Designing a nanobody against a small CPxCG-related zinc finger protein

The target, from bacterium BMS3Bbin02: MRCPYCDESGPRPEMHGHLTDDHPDKVVTETSWGRRFMELQCPECDESHRTEVKPRNTDPTFLEEHYRAIRLVAFDMFLYHWQDHHDQETKNE

The starting nanobody (both chains are numbered sequentially): QVQLQESGGGLVQAGGSLRLSCAASGILSRILFMAWYRQTPGKQRERIAIIYSYGRTEYVDSVKGRFTISRDDAKNTMYLQMNSLIPEDTAVYYCNLLLWEGNYLDEFWGRGTQVTVSS

Modelled complex:
Amino acid sequence: MRCPYCDESGPRPEMHGHLTDDHPDKVVTETSWGRRFMELQCPECDESHRTEVKPRNTDPTFLEEHYRAIRLVAFDMFLYHWQDHHDQETKNE
Amino acid sequence: QVQLQESGGGLVQAGGSLRLSCAASGILSRILFMAWYRQTPGKQRERIAIIYSYGRTEYVDSVKGRFTISRDDAKNTMYLQMNSLIPEDTAVYYCNLLLWEGNYLDEFWGRGTQVTVSS
Repeated sequence: MRCPYCDESGPRPEMHGHLTDDHPDKVVTETSWGRRFMELQCPECDESHRTEVKPRNTDPTFLEEHYRAIRLVAFDMFLYHWQDHHDQETKNE
Repeated sequence: QVQLQESGGGLVQAGGSLRLSCAASGILSRILFMAWYRQTPGKQRERIAIIYSYGRTEYVDSVKGRFTISRDDAKNTMYLQMNSLIPEDTAVYYCNLLLWEGNYLDEFWGRGTQVTVSS
């Protein structure tokens, strides 16, 4: 599986970690009226997805303490799209 | 409804080894990470090891090279192999889990297991 943003390549689990750590700016987050949203644009097509991220508990700082978890979700969802539409070499890894 | 069950704690002599287990049960959606924390009396709980869904592990310096976190995805079970134990490792050890389900981030904690390292 190749990175859509740089020269890195590797199996899906390594690519997931690479995207989360080295391309954090590709996940755009927004807070509106206490609600957190994440958005990611595919760099090779017009697909973009905006999804609300909710805390199960009532701690108002929970989502801020878990910014990396938000990116983990965003890139995991993106890699299904990427694998299916732009990169077929890394299935079964 | 998600439950975490720690096991493997107990009394061990310095230089010895223990293996902690944390079994996760219930309706388990996408696990984002699992982690081990520990707490000694009078101190804040600290995260000592984490394993992410993509397989990366991270450790605090005080346990690097002695402790190894791992997971068995088929059993939804996380392990902490603890080698070369020292009395300063005496603490209550907690299992921690973060899930993604239905646009929710959801965090769970185990009840803790005591590890006591005698000199």

All structures and binding effects here come from computation, not from experiment.

What does R56→K do to the starting design, our first template? In CDR2, the binder's R56 forms a salt bridge with target D21 and lies near the like-charged R68. The modelled interaction is essentially unchanged, so the template stays. Lysine keeps both relationships, suggesting that either positive side chain serves.

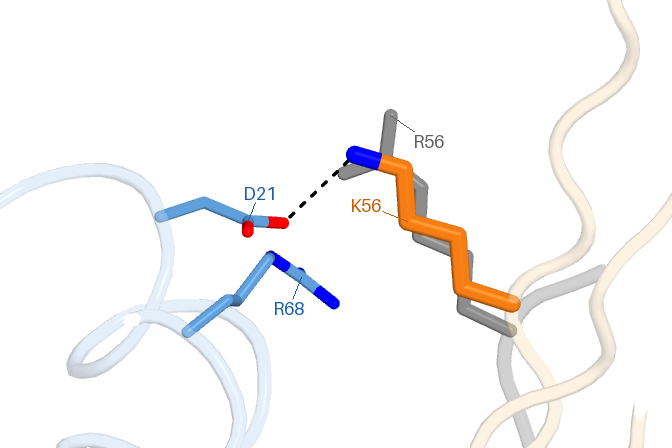
R56→K beside target D21 and R68, with the old side chain gray, the new one orange and target residues blue. Dashes in these pictures mark polar contacts in a single prediction; a bond that most other predictions lack is treated as absent in the text.

What about Y52→K? This CDR2 tyrosine lies against target R68 and hydrogen-bonds to it. The modelled interaction weakens, and no reliable pose emerges. Lysine probably suits an arginine neighbour less well than an uncharged ring does.

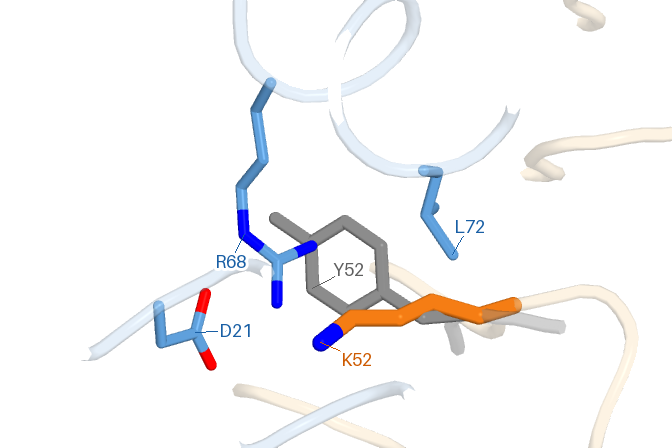
Y52→K with target D21, R68 and L72.

How does L32→D + L105→G + D106→G fare? L32 in CDR1 touches target A69 and V73. In CDR3, L105 rests on target V53, F62 and I70 and makes backbone hydrogen bonds with K54 and R56, while D106 pairs with that arginine. The modelled interaction becomes much weaker, with no dependable pose. Lost hydrophobic packing and a floppier loop are plausible causes, but the substitutions cannot be separated.

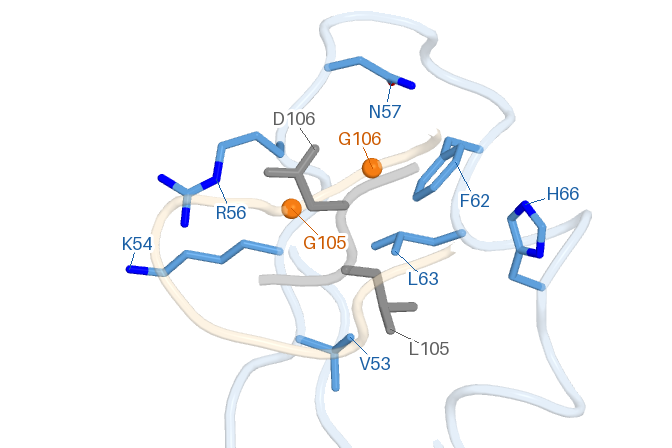
L105→G and D106→G, overlaid on the template's pose, near target V53, K54, R56 and F62.

What follows from Y54→R + D106→G? Y54 in CDR2 covers target P13, H16, G17 and L72 and hydrogen-bonds to R68; D106 pairs with target R56. A much weaker modelled interaction results, and the binder's placement is uncertain. Arginine may be repelled by R68, though losing D106 could also matter.

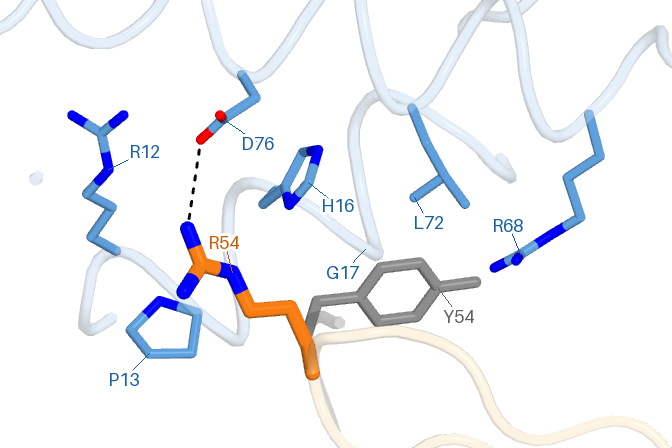
Y54→R among target P13, H16, G17, R68 and L72.

And R56→D + E58→D + L105→F? The binder's R56 and E58 form salt bridges with target D21 and R68 respectively, and L105 sits on V53, F62 and I70. The modelled interaction gets weaker, without a trustworthy pose. An acid at 56 may repel D21, and a shorter one at 58 may miss R68.

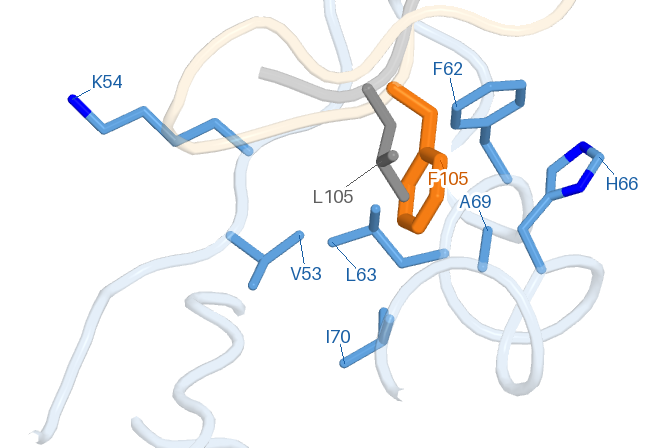
L105→F, overlaid on the template's pose, near target V53, F62 and I70.

What happens with F33→E + N103→K? F33 in CDR1 only grazes target H66, and N103 in CDR3 makes a backbone hydrogen bond with target K54. The modelled interaction strengthens, and this becomes the template. K103 keeps that bond and adds a salt bridge to target E52, E33 brushes R68 and A69, and the binder's E101 pairs with target R56. Better charge matching may explain the gain, though neither substitution can claim it alone.

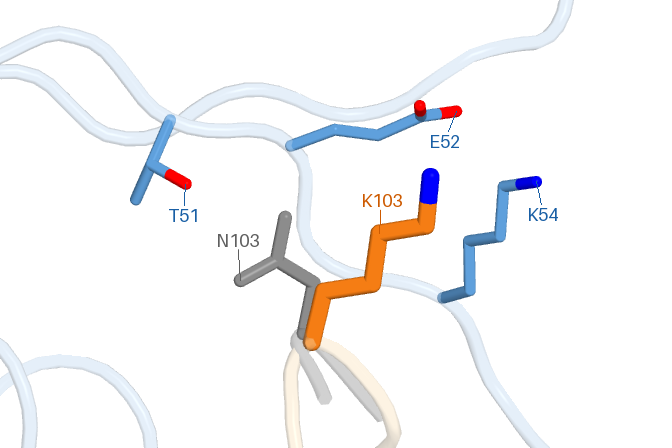
N103→K with target T51, E52 and K54.

Where does L98→Y + Y104→D lead? In CDR3, L98 contacts target F62, H66 and A69, while Y104 lies along target K54 and R56. The modelled interaction is far weaker, and no pose is convincing. Tyrosine may crowd the helix at 98, or the ring at 104 may be missed.

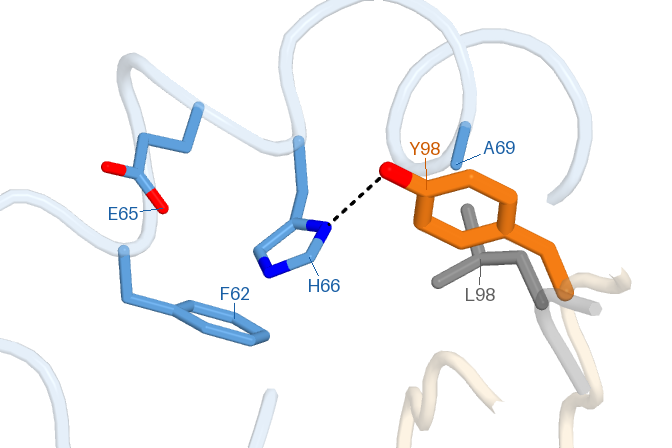
L98→Y beside target F62, E65, H66 and A69.

What does L98→F do by itself? The leucine again starts against target F62, H66 and A69. This step weakens the modelled interaction. Phenylalanine keeps F62 and H66 but loses A69, suggesting that a ring fits less well here than leucine.

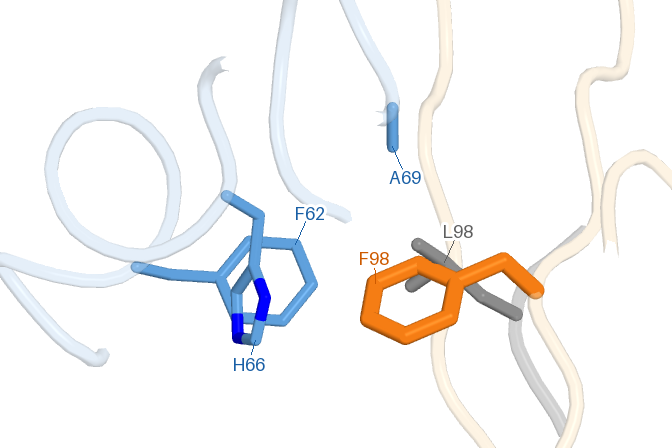
L98→F with target F62, H66 and A69.

How about L105→F alone? In this template, L105 touches target F62, L63 and H66, with backbone bonds to K54 and R56. The modelled interaction gets stronger, and the substitution is carried forward. The ring keeps those bonds and reaches target V53, F62, I70 and V73, probably filling this hydrophobic patch better. Elsewhere, E33 gains a hydrogen bond to H66, while K103 loses its salt bridge and backbone bond. In hindsight, the aspartates at 56 and 58 look the likelier trouble when F105 first appeared, although that template differed.

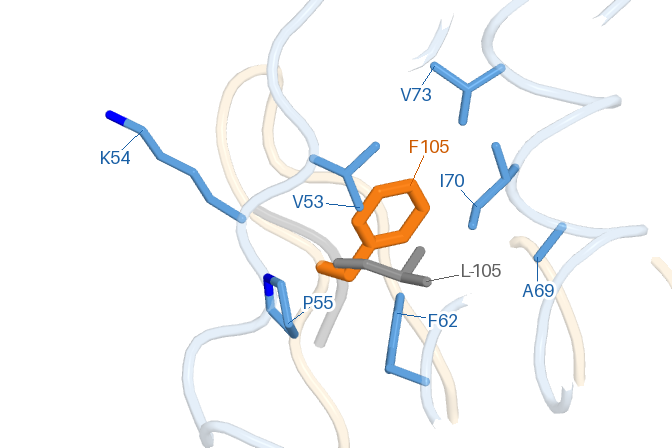
L105→F among target V53, F62, I70 and V73.

What comes of S53→L + Y54→S + L98→N? The binder's S53 just reaches target L72. Y54 now spans G17, T20, D21, R68 and L72, hydrogen-bonding to D21 and R68, and L98 meets F62 and H66. The modelled interaction weakens sharply, leaving the pose unresolved. Giving up packing at both 54 and 98 is a likely cause.

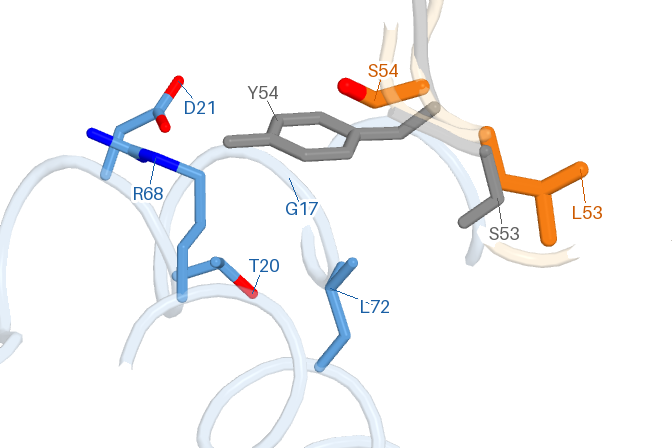
Y54→S and S53→L, overlaid on the template's pose, near target G17, T20, D21, R68 and L72.

What if the only substitution is Y54→K? It replaces the same ring, spread from target G17 to L72. Again the modelled interaction is much weaker. Lysine merely skims P13 and H16, and the binder's E58 loses its salt bridge to R68. A flexible, charged chain apparently cannot replace tyrosine's flat face and hydroxyl.

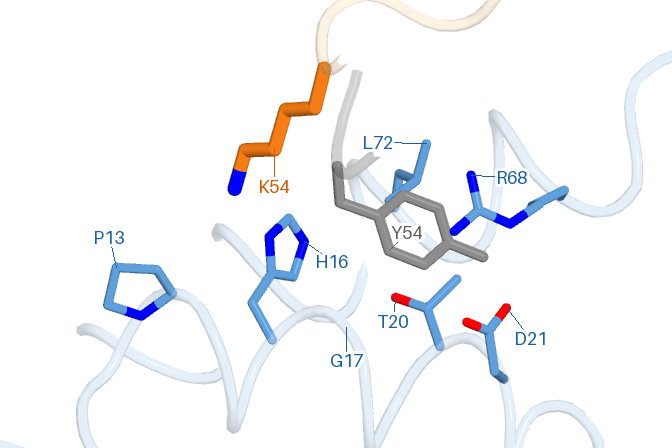
Y54→K with target P13, H16, G17, T20, D21, R68 and L72.

Does Y104→W make a difference? This tyrosine now leans only on target K54. The modelled interaction holds about level, and the template stays. Tryptophan touches the same lysine, so its extra surface seems to go unused.

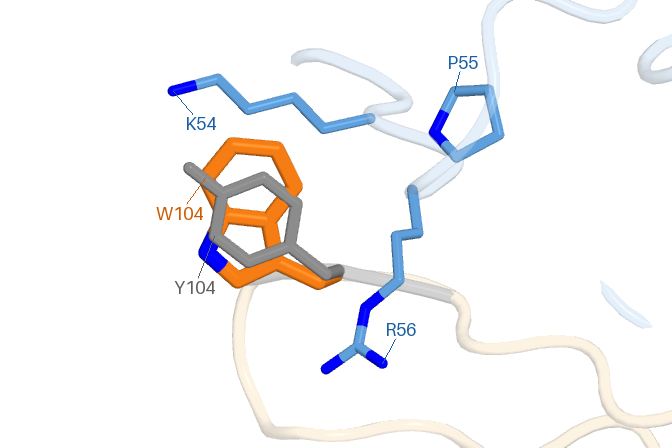
Y104→W beside target K54, P55 and R56.

What is the effect of S53→I + W100→D? The binder's S53 is at the edge of target L72, and W100 in CDR3 rests on V73 and M77. The modelled interaction comes out weaker. I53 gains packing against L72, but D100 keeps only V73, and Y54 slips off G17 and T20. Placing a charge on a hydrophobic surface may contribute, as may the shift in CDR2.

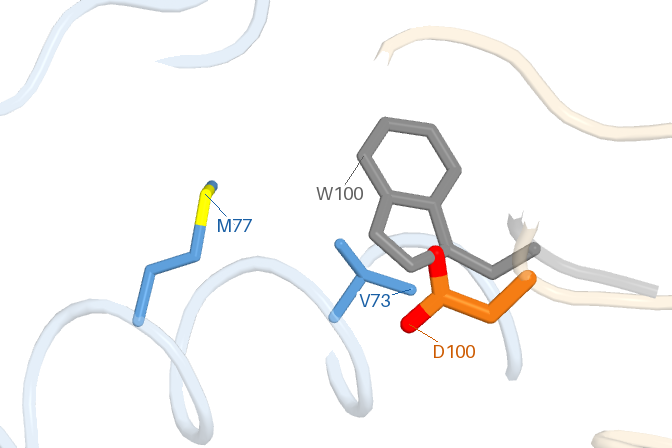
W100→D with target V73 and M77.

How does R30→Q + Y104→E + D106→H turn out? R30 in CDR1 forms a salt bridge with target D76, Y104 leans on target K54, and D106 hardly reaches target R56. A stronger modelled interaction makes this the new template. Q30 has no lasting contact, E104 still lies against K54, and H106 remains peripheral, while W100 and F105 both pick up target M38. These contacts do not clearly explain the gain or single out a substitution.

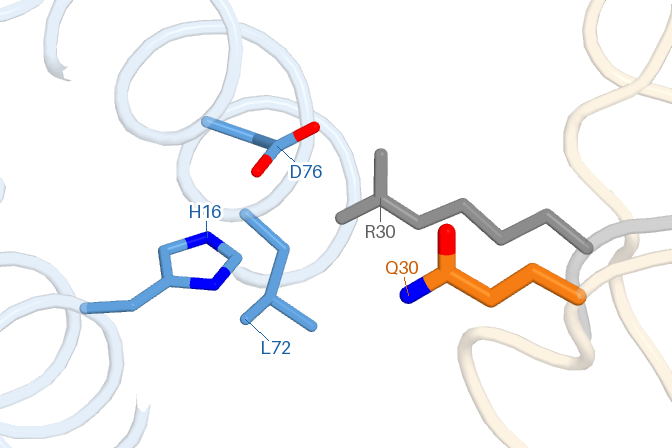
R30→Q near target H16, L72 and D76.

What does E33→L do? The glutamate hydrogen-bonds to target H66. With leucine, the modelled interaction gets weaker. L33 only brushes H66 and A69, and neighbouring L32 loses A69, so a polar partner for the histidine seems preferable.

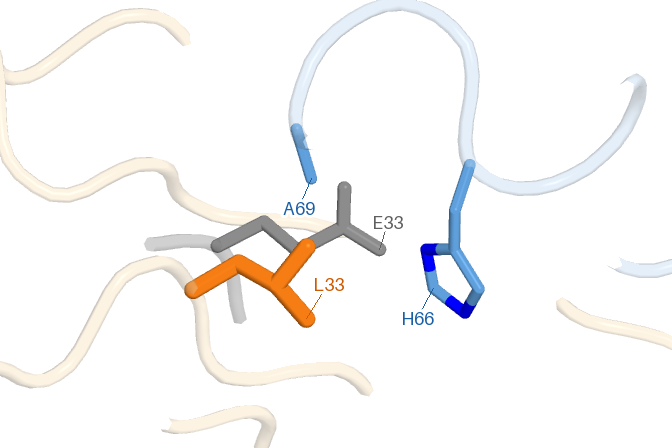
E33→L with target H66 and A69.

What about Y54→D + W100→F? Y54 covers target G17, T20, D21, R68 and L72, and W100 contacts M38 and V73. The modelled interaction is weaker. D54 pairs with R68 but sits near the like-charged D21, and E58 loses its own bridge to R68. F100 still finds packing, on T51, V73 and M77, so the lost tyrosine is the likelier cause, though this step does not isolate it.

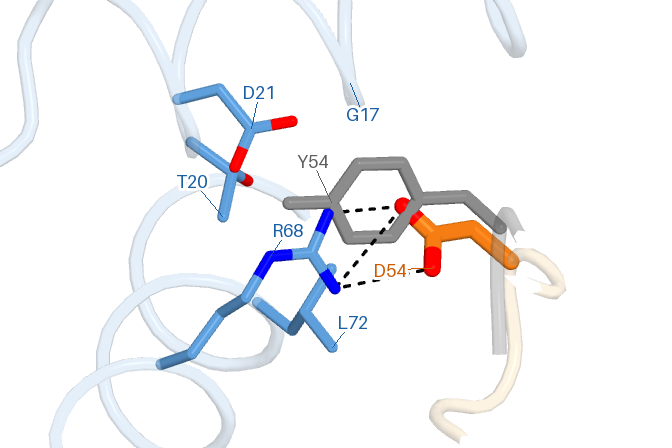
Y54→D among target G17, T20, D21, R68 and L72.

The best design overall carries R30→Q + F33→E + N103→K + Y104→E + L105→F + D106→H. Its modelled interaction is much stronger than the starting design's, and its pose is predicted with confidence.

Its sequence: QVQLQESGGGLVQAGGSLRLSCAASGILSQILEMAWYRQTPGKQRERIAIIYSYGRTEYVDSVKGRFTISRDDAKNTMYLQMNSLIPEDTAVYYCNLLLWEGKEFHEFWGRGTQVTVSS

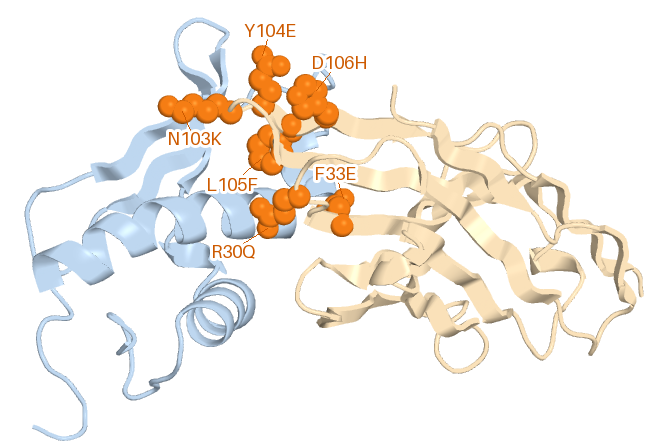
The final complex, with the target pale blue, the binder pale orange and side chains that differ from the start as orange spheres.

For this target, the predictions favor hydrophobic packing flanked by matched polar groups. The binder's F105 covers target M38, V53, F62, I70 and V73, with a backbone bond to K54, supported by L32, L98 and W100. In CDR2, they favor tyrosines at 52 and 54 against target R68 and L72, a positive residue at 56 for D21, and glutamate at 58 for R68. Glutamate at 33 suits target H66, and framework Y37 and R47 hydrogen-bond to target E65. Position 104 appears more tolerant, and the salt bridge from 30 seems dispensable.

The predictions argue against lysine at 52 or 54, a ring at 98 and leucine at 33. Less certainly, because they were tested only in combinations, they disfavor other replacements of Y54, aspartate at 32, 56, 58 or 100, and glycines at 105 and 106.